# Designing a nanobody against a Sel1 repeat protein

A glutamate on one of the target's helices stands out at this site: in the starting model, two nanobody arginines pair with it while neighboring side chains press against it. The target is a Sel1 repeat family protein from unclassified Candidatus Tectomicrobia, possibly just one domain of it. All structures here are computer models, and every binding outcome is a prediction drawn from them, not a measurement.

Target sequence: MPARRTPLVLFFPLALLLAGAASPPPGFKEGVAAFRKGDYPAALKAFKTIAEGGLAEAQFNVGVMYRQGLGVKADLAEALKWYRKAADQGHPKAQLNLGTMHARGLGVKEDAAEAFKWHKRAAEQGLAQAQRLVGEAYVRGQGAPRDLILAHAWLTLAKKGGDPEAGALLREVAARLSPADLWEAQRLAEGWEPKRPGGLLIAP

Starting nanobody: QVQLVESGGGLVQAEGSLRLSCLVSGDIFTNGTMGWYRQAPGKQREFVARISHNGDTEYADSVRGRFTISKDNSKKTLYLQMGSLQPEDTAVYYCRLLSMERYWGQGTQVTVSS

Numbering runs sequentially along each chain, with no antibody scheme. Positions up to 114 below belong to the binder, and higher ones, including that glutamate, E184, belong to the target. Each trial makes one or more replacements in the working design, the best so far, and is compared with it.

1. What does R50K, in CDR2, do? Result: It comes out behind in the prediction. Binder R50 forms salt bridges with target D181 and E184, whereas the lysine variant yields no reliable pose. Lysine keeps the positive charge but has a shorter reach, and without a dependable model the cause stays open. R50 remains.

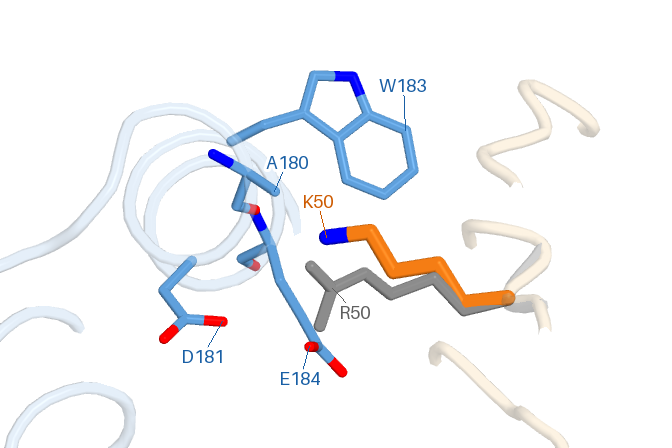
R50K laid onto the earlier design's pose near target A180, D181, W183 and E184, with the old side chain gray, the new one orange and target residues blue. The close-ups each come from a single predicted structure, whose polar contacts are dashed; a bond that most other predictions lack is treated as absent in the text.

2. How does N31R+S99Y+M100F, spanning CDR1 and CDR3, fare? Result: The combination is predicted to boost binding. R31 trades a hydrogen bond to the backbone of target G191 for a salt bridge with E193. Where serine only grazed L188, Y99 rests on W192 and hydrogen-bonds to the E193 backbone. F100 keeps methionine's contacts with A153, W154, L188 and W192 and adds L157, though a backbone hydrogen bond to W154 disappears. Aromatic rings plausibly suit this hydrophobic patch, but no single replacement can take the credit. All three enter the working design.

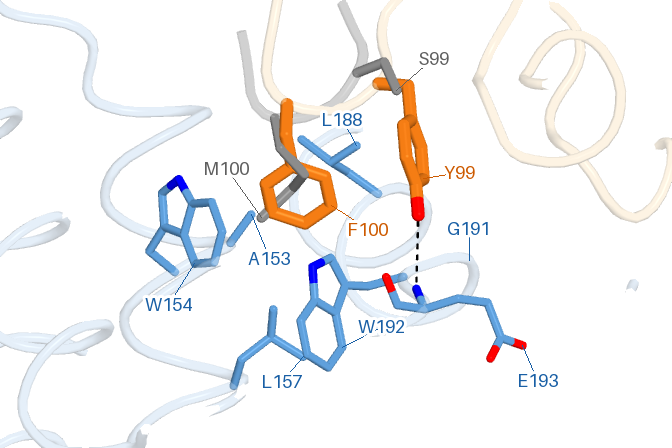
M100F and S99Y with target A153, W154, L157, L188, G191, W192 and E193.

3. What about a neutral amide in CDR2, R50N? Result: It scores about level with the working design. Asparagine still touches target W183 but gives up the salt bridge to E184 and a hydrogen bond to the A180 backbone, while binder E58 settles against A180. Position 50 apparently can do without a positive charge, so the contacts do not explain why lysine fared poorly. R50 stays.

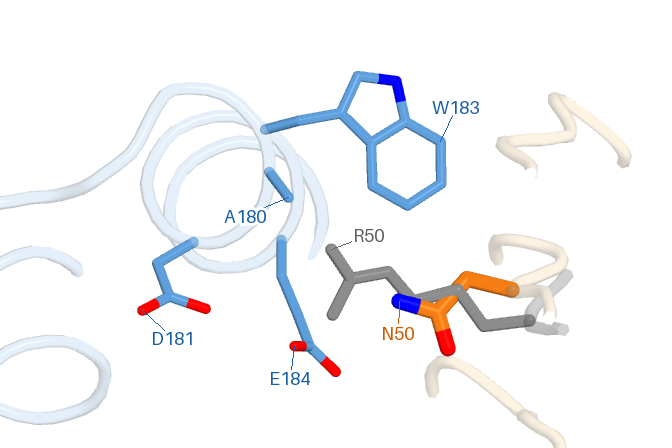
R50N with target A180, D181, W183 and E184.

4. Where does T33K+Y99F+F100M lead? Result: It falls far behind in the prediction. No trustworthy pose emerges, so the new contacts are unknown. Lysine might crowd the spot where CDR1's T33 meets target E184, phenylalanine lacks the hydroxyl of Y99, and methionine removes the ring at 100. These possibilities cannot be separated, and none of the replacements is kept.

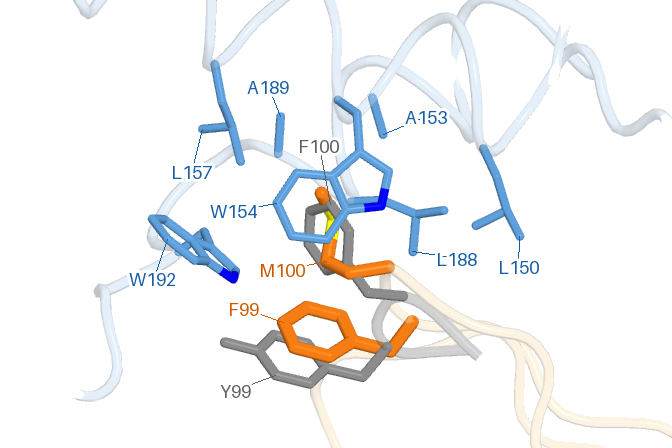
F100M and Y99F with target L150, A153, W154, L157, L188, A189 and W192.

5. What happens with a larger ring in CDR3, Y99W? Result: It is inferior by the score. Tryptophan lies against target L188 and W192 but loses the hydrogen bond to the E193 backbone. Binder H53 also slips away from E190 and G191. Tyrosine's pairing of a ring with a hydroxyl seems to fit here better than extra bulk, and Y99 stays.

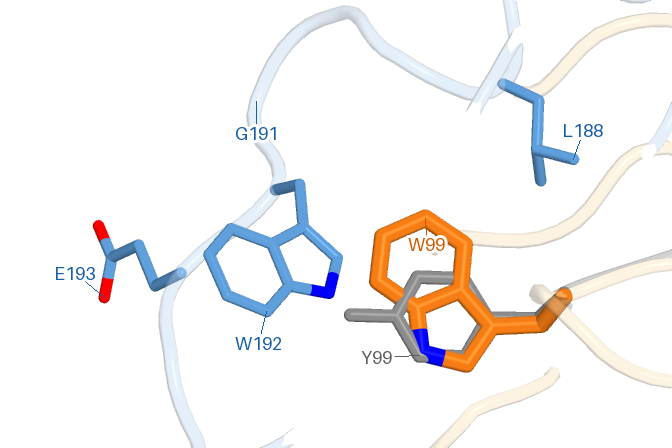
Y99W with target L188, G191, W192 and E193.

6. How does R102I, at the end of CDR3, compare? Result: It is predicted to diminish binding sharply. R102 forms a salt bridge with D147 in a target loop, which isoleucine cannot do. The variant has no reliable pose, so the charge pair's importance is an inference. Arginine is retained.

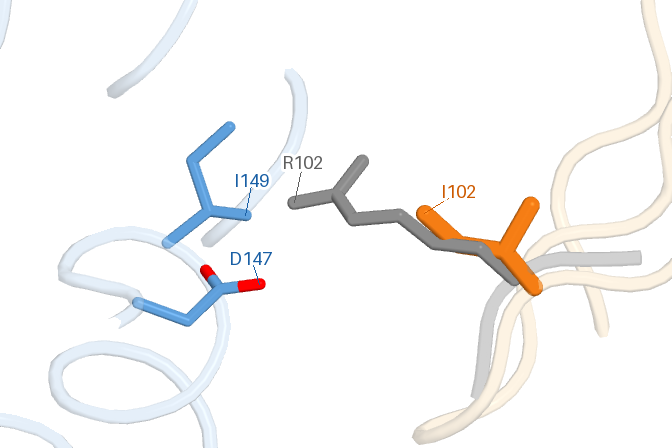
R102I with target D147 and I149.

7. What does E58F do in CDR2? Result: It comes out far ahead in the prediction. Glutamate merely brushes target A180 and W183, while phenylalanine packs against both and against P179. Binder F47, in the framework, now reaches A180, and T33 gains a hydrogen bond to E184 and contact with R187. A ring probably covers this nonpolar surface much better than a carboxylate, which prefers water. F58 joins the working design.

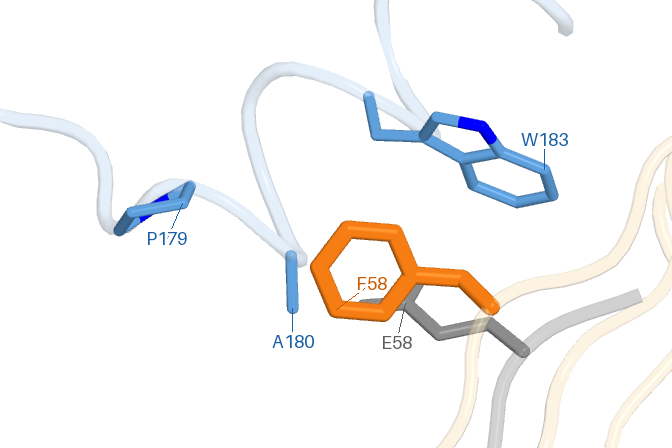
E58F with target P179, A180 and W183.

8. What follows from I28P+R96E+F100M? Result: The set scores far below the working design. Position 28, in CDR1, has no lasting target contact either way. M100 touches the same residues as phenylalanine and regains the backbone hydrogen bond to W154. In CDR3, E96 replaces a salt bridge to target E184 with a nearby negative charge. Repulsion is the likeliest cause, though proline could also alter its loop. The set is dropped.

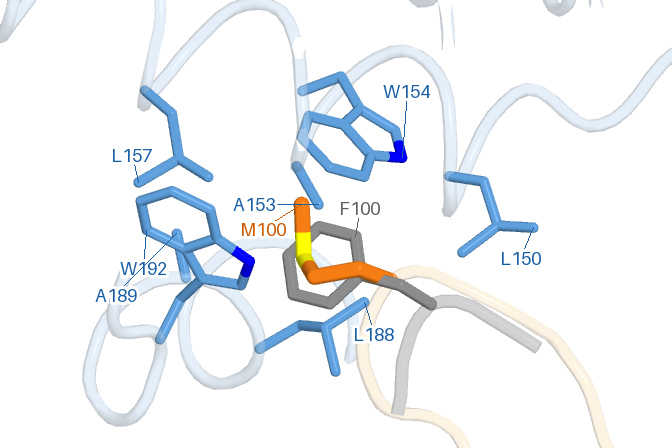
F100M with target L150, A153, W154, L157, L188, A189 and W192.

9. How does R31K+Y99K+F100L perform? Result: It is expected to hurt binding considerably. K31 loses the salt bridge with target E193 and only skims G191. K99 gives up both W192 and the E193 backbone, and L100 no longer reaches A153 or L157. Contacts thin out at every replaced position, so the blame cannot be assigned to one. The working design is unchanged.

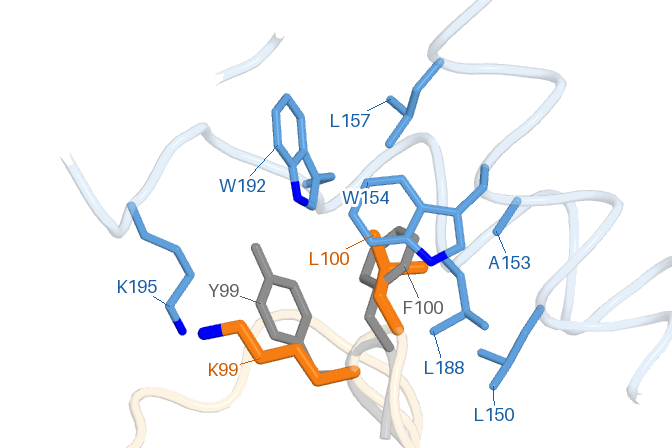
F100L and Y99K with target L150, A153, W154, L157, L188, W192 and K195.

10. What is the effect of H53S+F100M+E101G? Result: This variant is markedly inferior by the score. In CDR2, serine loses histidine's contacts with target E190 and G191. M100 gains a backbone hydrogen bond to K120 but lets go of L157 and L188. Glycine at 101 removes the salt bridge to K120 and may loosen CDR3. Any of these could contribute, and none is carried forward.

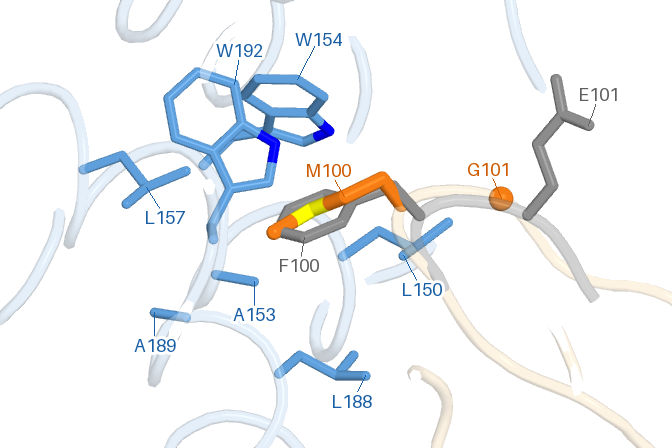
F100M and E101G with target L150, A153, W154, L157, L188, A189 and W192.

11. How about T57S+F58E+R96H? Result: The prediction puts it far behind. Position 57 in CDR2 has little target contact to lose. Glutamate at 58 gives up the packing on target P179, A180 and W183, reversing the replacement from trial 7, which probably explains much of the drop. H96 also loses the salt bridge to E184, at a cost that cannot be isolated. All three are discarded.

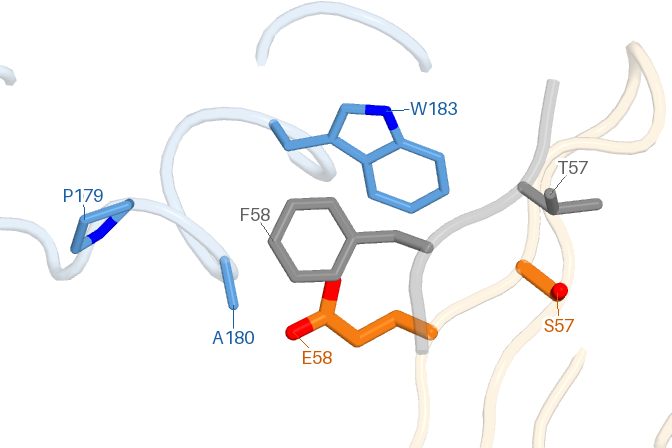
F58E and T57S with target P179, A180 and W183.

12. What does T33V, which exchanges a hydroxyl for a methyl, do? Result: It is expected to help binding. Valine gives up the hydrogen bond to target E184, keeps the packing on E184 and R187, and adds L188. Leucine and the carbon stems of those charged residues offer a greasy surface, which seems to reward nonpolar contact more than the hydrogen bond. V33 goes into the working design.

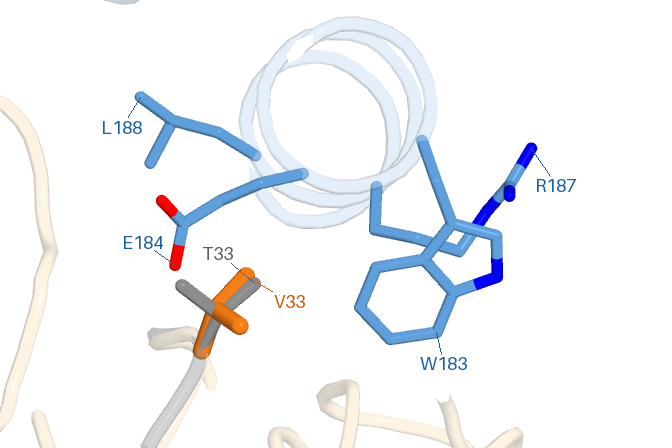
T33V with target W183, E184, R187 and L188.

13. How does H53I fare in CDR2? Result: It scores below the working design. Histidine lies against target E190 and G191, whereas isoleucine hardly reaches them. A flat, polar ring may match this end of the helix better than a branched hydrocarbon. H53 stays.

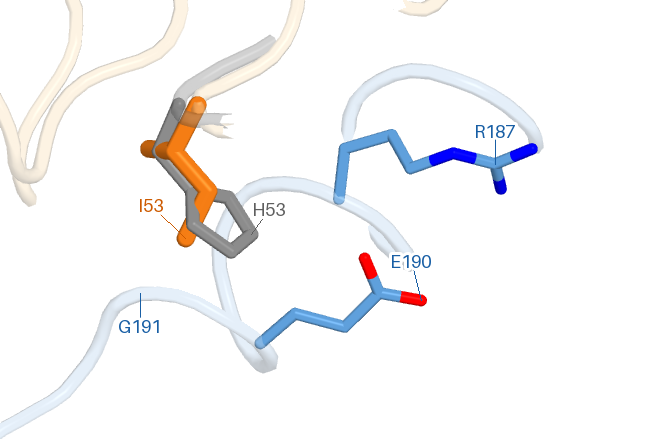
H53I with target R187, E190 and G191.

14. What comes of I51V, also in CDR2? Result: Predicted binding is essentially unchanged. Both side chains make only glancing contact with target W183, so trimming one carbon probably matters little to the interface. I51 is kept.

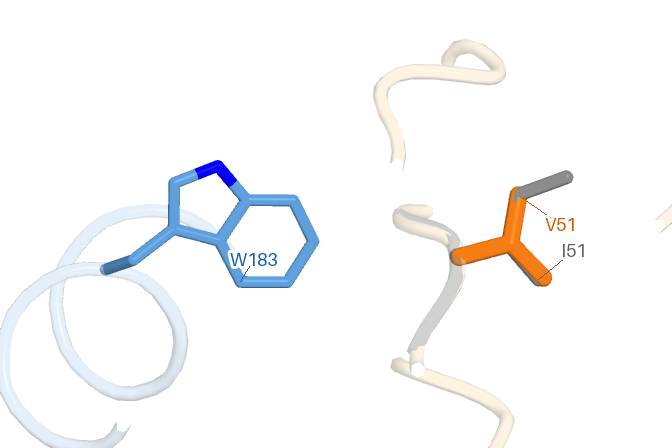
I51V with target W183.

15. What does F100T do in CDR3? Result: It comes out behind in the prediction. Threonine hydrogen-bonds to target E124, and its backbone to K120. It still touches W154 but abandons A153, L157, L188 and W192. The polar gains apparently fail to make up for leaving the hydrophobic patch uncovered, and F100 remains.

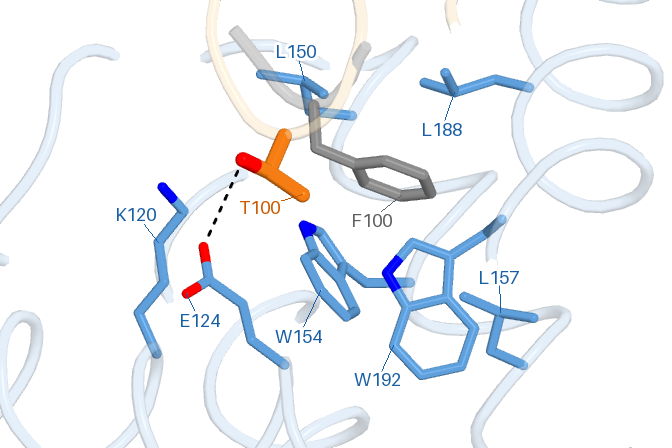
F100T with target K120, E124, L150, W154, L157, L188 and W192.

The best design overall is the one from trial 12, carrying N31R+T33V+E58F+S99Y+M100F. It scores far above the starting nanobody, and its interface is modeled with confidence.

Final nanobody: QVQLVESGGGLVQAEGSLRLSCLVSGDIFTRGVMGWYRQAPGKQREFVARISHNGDTFYADSVRGRFTISKDNSKKTLYLQMGSLQPEDTAVYYCRLLYFERYWGQGTQVTVSS

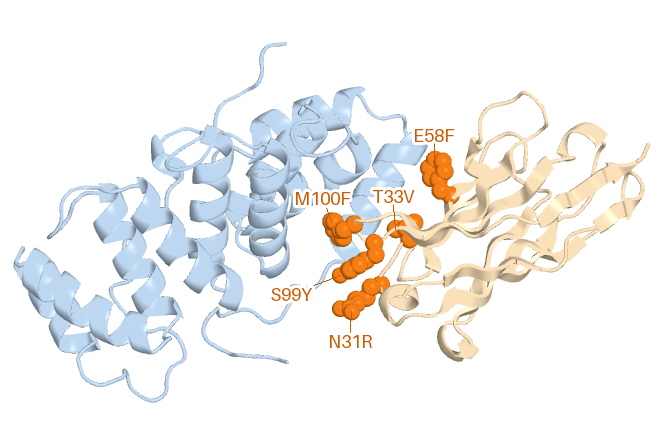
The whole final complex, with the target pale blue, the binder pale orange and side chains that differ from the start as orange spheres.

What does this target want from a binder? The predictions favor aromatic rings on its hydrophobic patches: F58 over target P179, A180 and W183, and F100 among A153, W154, L157, L188 and W192. They also favor tyrosine at 99, reaching W192 and the E193 backbone, a small nonpolar valine at 33 against E184, R187 and L188, and histidine at 53 beside E190 and G191.

Around these, the favored design matches charges: binder R102 with target D147, R96 with E184, R31 with E193 and E101 with K120. Only R102 among these is tested alone. R50 also pairs with target acids, yet asparagine does about as well there, and position 51 tolerates valine.

The predictions argue against glutamate at 58, threonine at 100, tryptophan at 99, lysine at 50 and isoleucine at 53 or 102. A negative charge facing target E184 also looks risky, though that evidence comes from a combined trial.